# Designing a nanobody against ComE operon protein 1

The target is ComE operon protein 1 from Gammaproteobacteria.

Target sequence: MNVRIFFYTLLFVFSIAGSPAMADSPQTGDEIQVTVNVNTASAEELATLLSGVGLSKANAIVMYRDKNGPFESQDELSKVKGIGTATIAKNAQRLRVK

Starting nanobody: QVQLVESGGGLVQPGGSLRLSCVASGFTYDPDYGYIMGWFRQAPGKEREGLSLIIMGFGGLTSYSDSVKGRFTISRDNAKNTVYLQMNSLKPEDTAVYYCVALTAEGPRLREYWGQGTQVTVSS

Folding the sequences together gives this model.
Amino acid sequence: MNVRIFFYTLLFVFSIAGSPAMADSPQTGDEIQVTVNVNTASAEELATLLSGVGLSKANAIVMYRDKNGPFESQDELSKVKGIGTATIAKNAQRLRVK
Amino acid sequence: QVQLVESGGGLVQPGGSLRLSCVASGFTYDPDYGYIMGWFRQAPGKEREGLSLIIMGFGGLTSYSDSVKGRFTISRDNAKNTVYLQMNSLKPEDTAVYYCVALTAEGPRLREYWGQGTQVTVSS
């Protein structure tokens, strides 16, 4: 099933899947994919879409990029206080830098 | 266990209005984290389409699909874990089952929760 979700400040992602009609079950599913660009997303978006990243860590991400320029890789997030390699790995599917 | 319950569907004349509600239960609220609620719909023989999303918590950022922007308004009551969809200027083409969704960042993938749906019929 193809689903597009738009936020004003988030990168938009759609799942491209040849979906049979029965795949639209109203139960829990994996049909929506969302990405978040760490260089453009707000702290609120980061704290919503990144597992293990609350508002405090999300603000630290924004402060880091405002001071040091945009992140050039996912791994650079580990330079932000409170964000380690485990947090980056947990969010690898959702994280974007470009 | 997370459960989503929609209400407010029904029969309405073209040009009319309806307000849908969706109550989420089973979430543990943490003011440091957001989660997303929103609305999708599916008309007979069509693919499910996203209508609107809202961040539950914080400042409540919203998003709308172009097909409903200006006619539909999403809103929330964080204290009740409830999202609303105000639907104005309804057209026969809005006839569909409307589904509530919640999205959480609980692990390596976003977790999706879907309601059972509520029927909206726009007809004379």

Nothing here is measured in a laboratory; every structure and every change in binding is a computed prediction.

## Design 1: P108Q and R109H

True or false: the nanobody with P108Q and R109H is predicted to bind less tightly than the starting one.

Result: False; predicted binding is roughly equal. In the binder's CDR3 loop, Q108 keeps proline's backbone hydrogen bond to target R94 and adds contact with target K90, while H109 gives up arginine's salt bridge to target D30. Gain and loss may cancel. The starting nanobody remains the working design, on which new mutations are made.

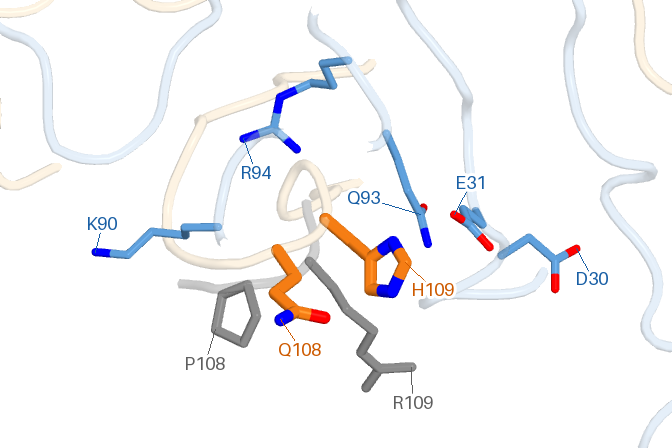
P108Q and R109H, with old side chains gray, new ones orange, and target residues including D30, K90 and R94 blue. These views use one predicted model apiece and draw its polar contacts as dashes; the description keeps to bonds found in a majority of the models.

## Design 2: Y35R and I55E

Do Y35R and I55E help or hurt predicted binding?

Result: They hurt badly. In the working design, CDR1's Y35 grazes target T48 and CDR2's I55 rests against it. The variant cannot be placed reliably on the target. Glutamate may be repelled by the nearby target E44 and E45, though either mutation could be responsible.

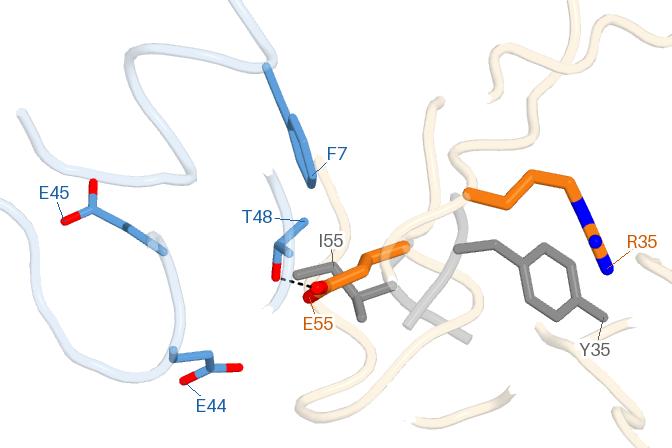
Y35R and I55E with target F7, E44, E45 and T48.

## Design 3: F58Y

If F58Y is made, does predicted binding suffer?

Result: Yes, severely. F58 in CDR2 nestles against target E44, A47 and L55, and no dependable complex emerges with tyrosine. The only addition is a hydroxyl, which suggests that this patch has little tolerance for extra length or polarity.

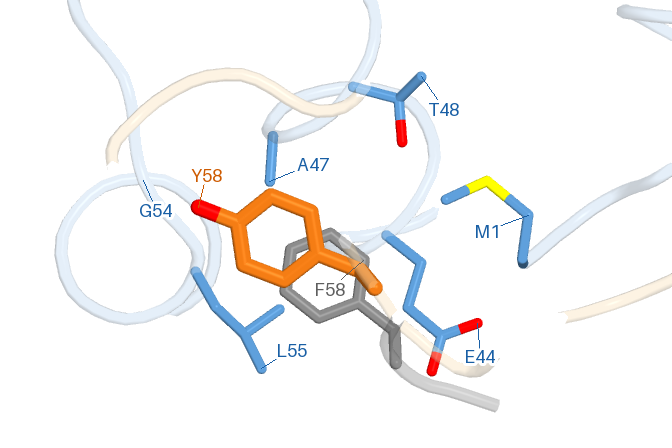
F58Y with target E44, A47 and L55.

## Design 4: I36F, L53F, G59H and E112T

Is predicted binding lower or higher after I36F, L53F, G59H and E112T?

Result: Much lower. Binder I36 and L53 originally share target F7, the G59 backbone bonds to target E44, and E112 bonds to the backbone of target E31 and I32. Three new rings may crowd the interface, but the variant's placement is too uncertain to tell.

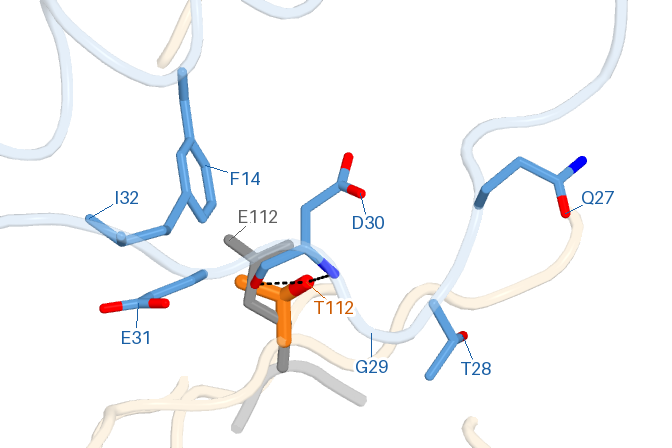
E112T with target G29, D30, E31 and I32.

## Design 5: Y33W and E112Y

True or false: Y33W with E112Y boosts predicted affinity.

Result: False; predicted affinity drops sharply. CDR1's Y33 lies over target V53 and G54, while CDR3's E112 lines target G29, D30 and I32. Larger aromatics may fit these loops poorly, although no trustworthy structure shows which is at fault.

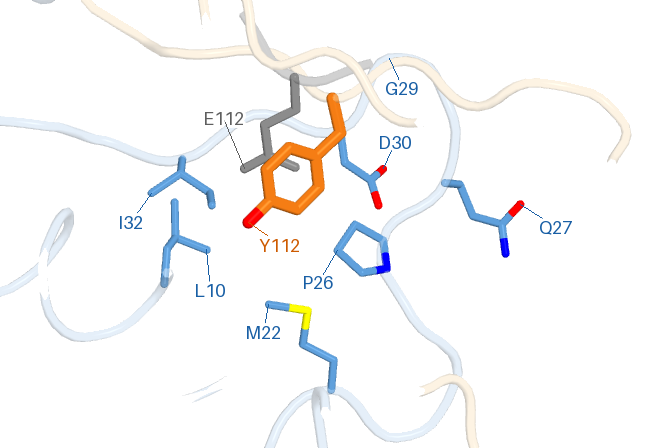
E112Y with target G29, D30 and I32.

## Design 6: L53I and I55H

True or false: the variant with L53I and I55H is expected to bind less tightly than the working design.

Result: True, by a wide margin. These CDR2 residues originally touch target F7 and T48, respectively. Moving a branch and adding a polar ring could disturb that packing, and the variant finds no clear seat.

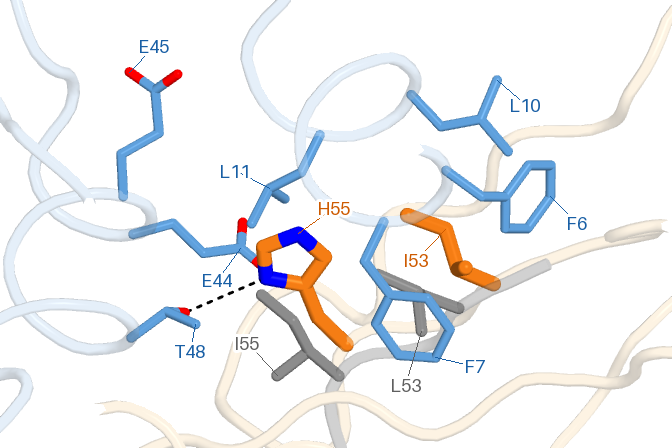
L53I and I55H with target F7, E45 and T48.

## Design 7: F58R

Does F58R help or hurt modelled binding?

Result: It hurts. Arginine could in principle pair with target E44, but no reliable complex supports that. As with tyrosine, a longer, more polar side chain seems a poor substitute for phenylalanine against the nonpolar target A47 and L55.

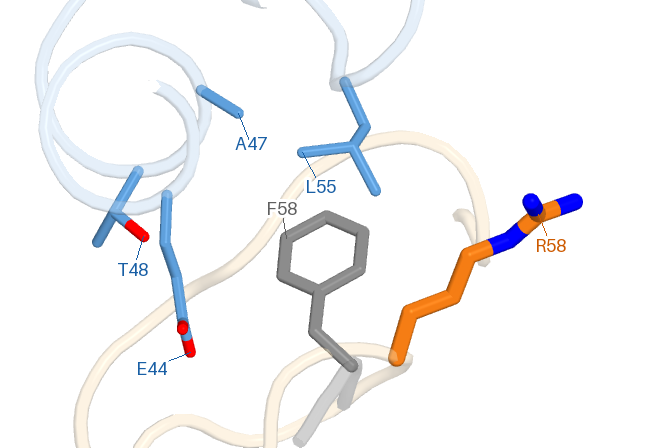
F58R with target E44, A47 and L55.

## Design 8: Y33G, G34N, Y35F and I36V

If Y33G, G34N, Y35F and I36V are made, does computed binding suffer?

Result: Yes, greatly, and the binding arrangement becomes uncertain. This CDR1 rewrite removes the ring covering target V53 and G54, enlarges the glycine bonded to target A47, and trims the side chain meeting target F7 and T48. Their effects cannot be separated.

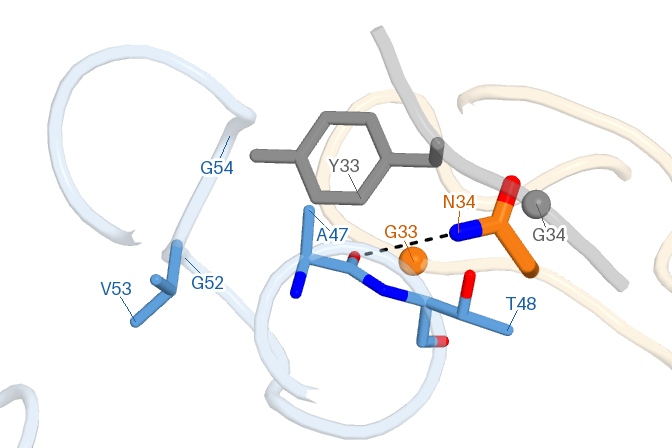
Y33G and G34N with target A47, V53 and G54.

## Design 9: I55N and G107E

Is modelled binding lower or higher after I55N and G107E?

Result: Far lower, with no convincing complex. Asparagine puts a polar group where binder I55 meets target T48. Glutamate may restrict CDR3 where the G107 backbone bonds to target R94. Either could contribute.

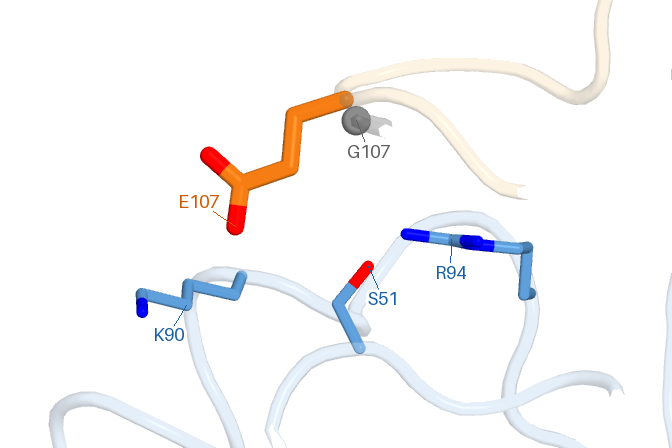
G107E with target S51, K90 and R94.

## Design 10: E112Q

True or false: E112Q boosts computed affinity.

Result: True, computed affinity goes up. Binder E112 bonds to the backbone of target E31 and I32, but sits near E31's negative charge. Neutral Q112 bonds to the backbone of target D30 and I32 and leans on E31 and I32. Relief of repulsion may outweigh two losses: binder R109's salt bridge to target D30 and binder W114's contact with target Q27. E112Q enters the working design.

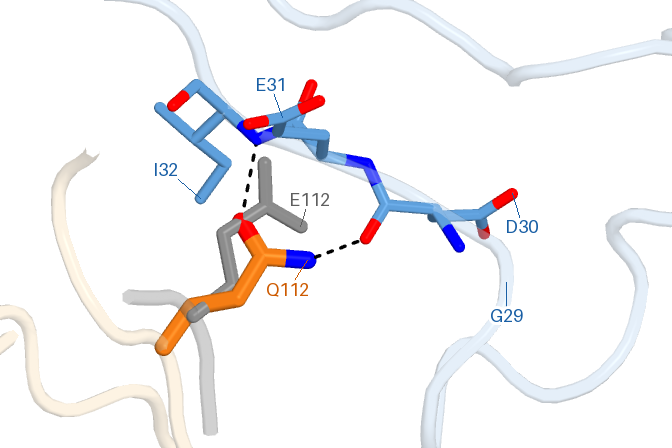
E112Q with target D30, E31 and I32.

## Design 11: G34L and I55Q

True or false: adding G34L and I55Q to the working design is predicted to loosen binding.

Result: True, predicted binding weakens. The nanobody adopts a different orientation. Its residue 34 trades a backbone hydrogen bond with target A47 for contact with target V34, and its residue 55 leaves target E45 and T48 for F7. The new contacts apparently do not repay the old.

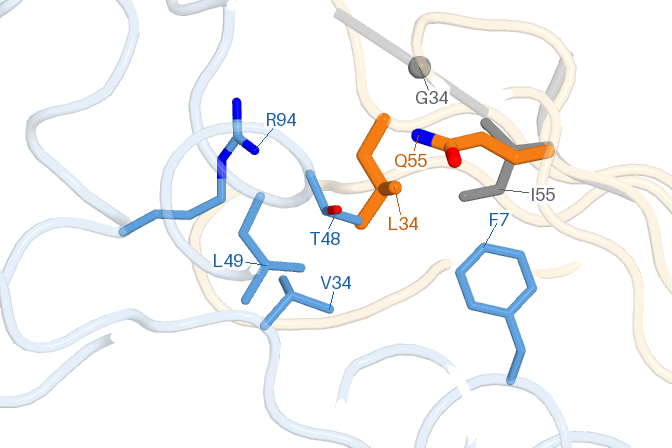
G34L and I55Q with target F7, V34 and T48, the old binder overlaid on the new pose.

## Design 12: G34L

Does G34L alone help or hurt predicted binding?

Result: It hurts greatly, leaving no well-defined complex. Binder G34 and target A47 bond backbone to backbone, a close approach that probably leaves no room for a side chain. Leucine thus does damage without I55Q.

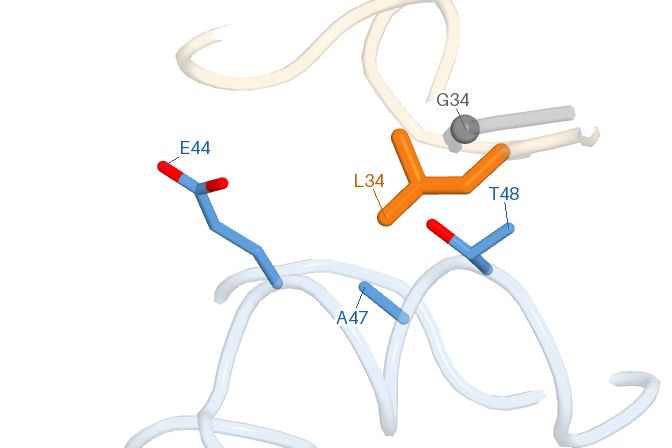
G34L overlaid on the earlier pose, with target E44, A47 and T48.

## Design 13: A105P

If A105P is made, is binding expected to suffer?

Result: Yes. In CDR3, proline keeps alanine's packing and backbone hydrogen bond with target S51 but loses its contact with target L49. The bond between binder G34 and target A47 also disappears, suggesting that the ring disturbs the fit beyond its own loop.

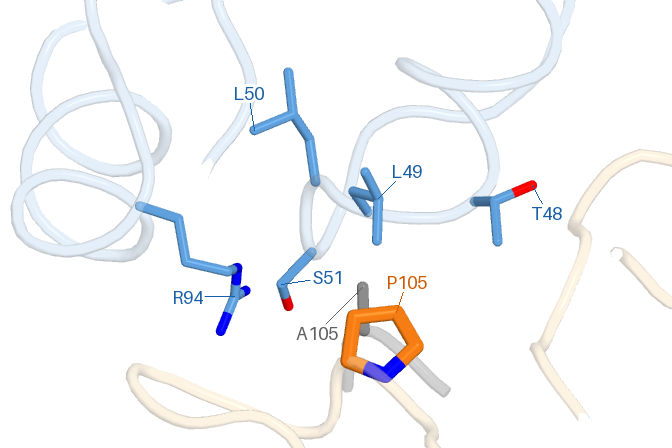
A105P with target L49, L50 and S51.

## Design 14: G34F and I36W

Is computed binding lower or higher after G34F and I36W?

Result: Much lower. In the working design, G34 bonds to target A47 and I36 touches target F12 and T48. Two bulky rings plausibly hold CDR1 away from the target helix, though the variant's position is unresolved.

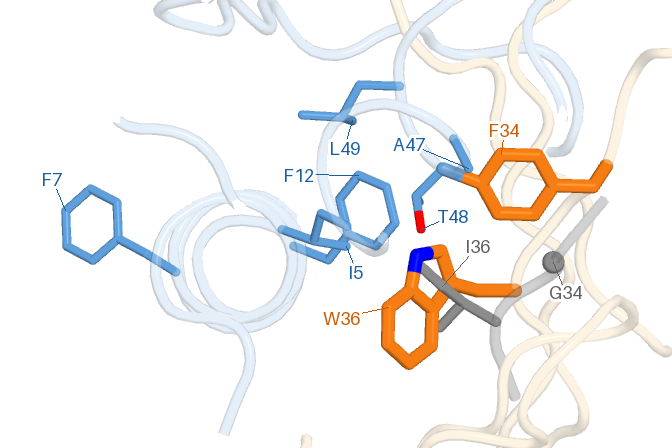
G34F and I36W with target F12, A47 and T48.

## Design 15: G34D, I55V, G59K and L103I

True or false: G34D, I55V, G59K and L103I together raise predicted affinity.

Result: False; it falls steeply, and no credible complex appears. The first three positions face the target helix at E44, E45, A47 and T48, while binder L103 meets target I32. Losing G34 is a reasonable suspect, but it is not isolated here.

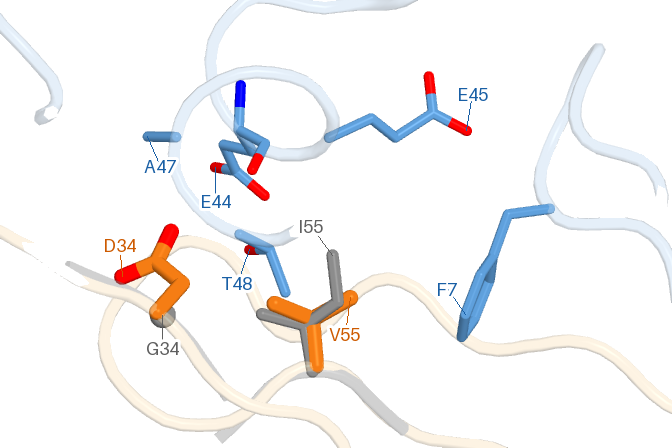
G34D and I55V overlaid on the earlier pose, with target E45, A47 and T48.

## Design 16: Y33D, Y35K, L53I and L110V

True or false: the variant with Y33D, Y35K, L53I and L110V is modelled to bind less tightly than the working design.

Result: True, far less tightly. Aspartate removes the ring over target V53 and G54, isoleucine reshapes a contact with target I5, F7 and F12, and valine shortens the reach toward target V34 and R94. Lost packing is plausible, but no reliable structure confirms it.

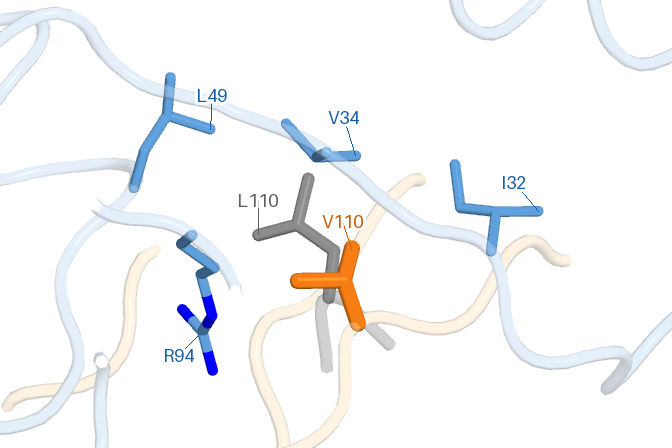
L110V with target V34, L49 and R94.

## Design 17: A105H

Does A105H help or hurt computed binding?

Result: It hurts. Histidine touches target S51 and bonds to the target T48 backbone, but gives up alanine's L49 contact and S51 hydrogen bond. Backbone bonds from binder G34 to target A47 and binder G107 to target R94 also vanish. Like proline, histidine may be too bulky here.

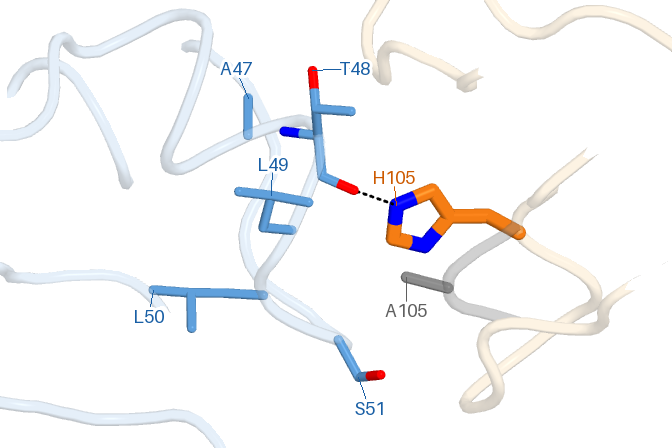
A105H with target T48, L49 and S51, the old binder overlaid on the new pose.

## Design 18: T104R and P108Y

If T104R and P108Y are made, does modelled binding suffer?

Result: No, it improves. Y108 exchanges proline's backbone bond to target R94 for packing against target A89 and K90, whose methyl group and long carbon chain suit a ring. Binder G107 switches its backbone bond from target R94 to S51, and binder L53 gains target F14. Binder A105 loses its target L49 contact and S51 bond.

Binder residue 104 makes no lasting contact before or after, so tyrosine is the likelier contributor, although neither is tested alone. Both join the working design.

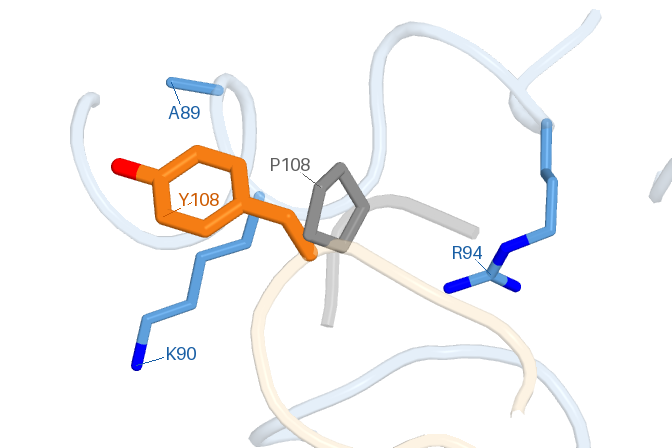
P108Y with target A89, K90 and R94.

## Design 19: I55M, G59S, G60A and Q112E

Is predicted binding lower or higher after I55M, G59S, G60A and Q112E?

Result: Higher. Flexible M55 lies against target E44 and T48, where isoleucine meets F7, E45 and T48. S59 keeps the backbone bond to target E44 and adds another through its hydroxyl, while A60 loses glycine's faint touch there. The nanobody shifts, and its L53 leaves target F14.

Restored E112 runs along target G29 to I32 and bonds to the backbone of E31 and I32. Glutamine's earlier advantage may depend on the binder's position, or the CDR2 mutations may outweigh its loss. All four are carried forward.

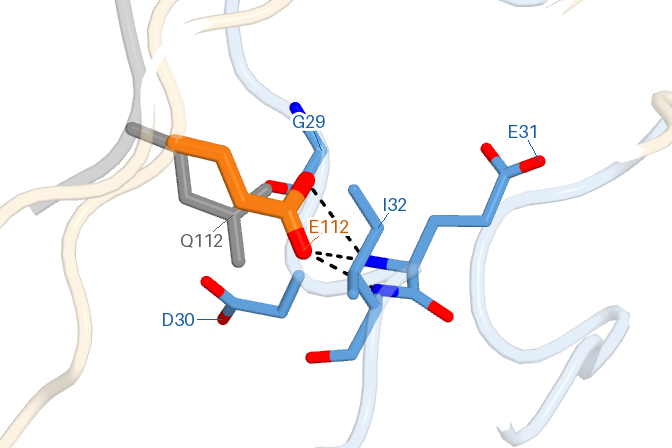
Q112E with target G29, D30, E31 and I32.

## What this target wants from a binder

Design 19 is the best overall, differing from the start by I55M, G59S, G60A, T104R and P108Y. Its predicted binding is far better than the starting nanobody's, with moderate confidence in the modelled interface.

Final sequence: QVQLVESGGGLVQPGGSLRLSCVASGFTYDPDYGYIMGWFRQAPGKEREGLSLIMMGFSALTSYSDSVKGRFTISRDNAKNTVYLQMNSLKPEDTAVYYCVALRAEGYRLREYWGQGTQVTVSS

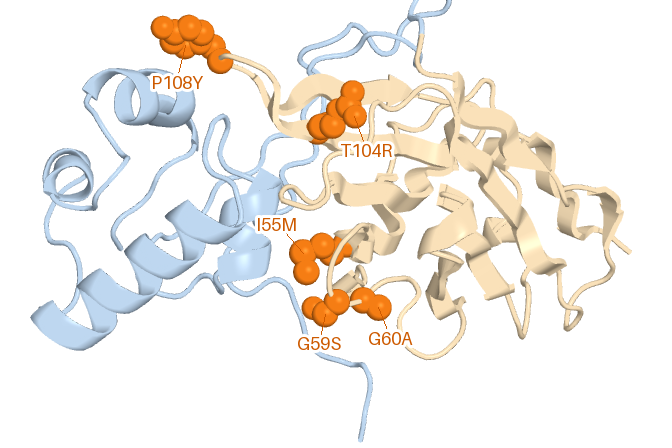
The final complex, with the target pale blue, the binder pale orange and side chains that differ from the start as orange spheres.

Around the target helix bearing E44, A47 and T48, the predictions favor a close, largely uncharged binder surface. That means glycine at 34, phenylalanine at 58, nonpolar side chains at 36 and 55, and a small hydrogen-bond donor at 59, with Y33 covering the adjoining target loop. Support for M55 and S59 comes only from a combined change.

In CDR3, they favor a small alanine at 105 beside target S51 and, alongside R104, tyrosine at 108 against target A89 and K90. Nonpolar binder residues F40, V101, L103 and W114 surround target I32, and binder L110 meets target V34, L49 and R94. Binder position 112 suits glutamate or glutamine, depending on context, to bond with the target backbone.

The predictions argue against a side chain at 34, a longer polar residue at 58, and proline or histidine at 105. Combinations that add bulk or charge to CDR1 also fare poorly.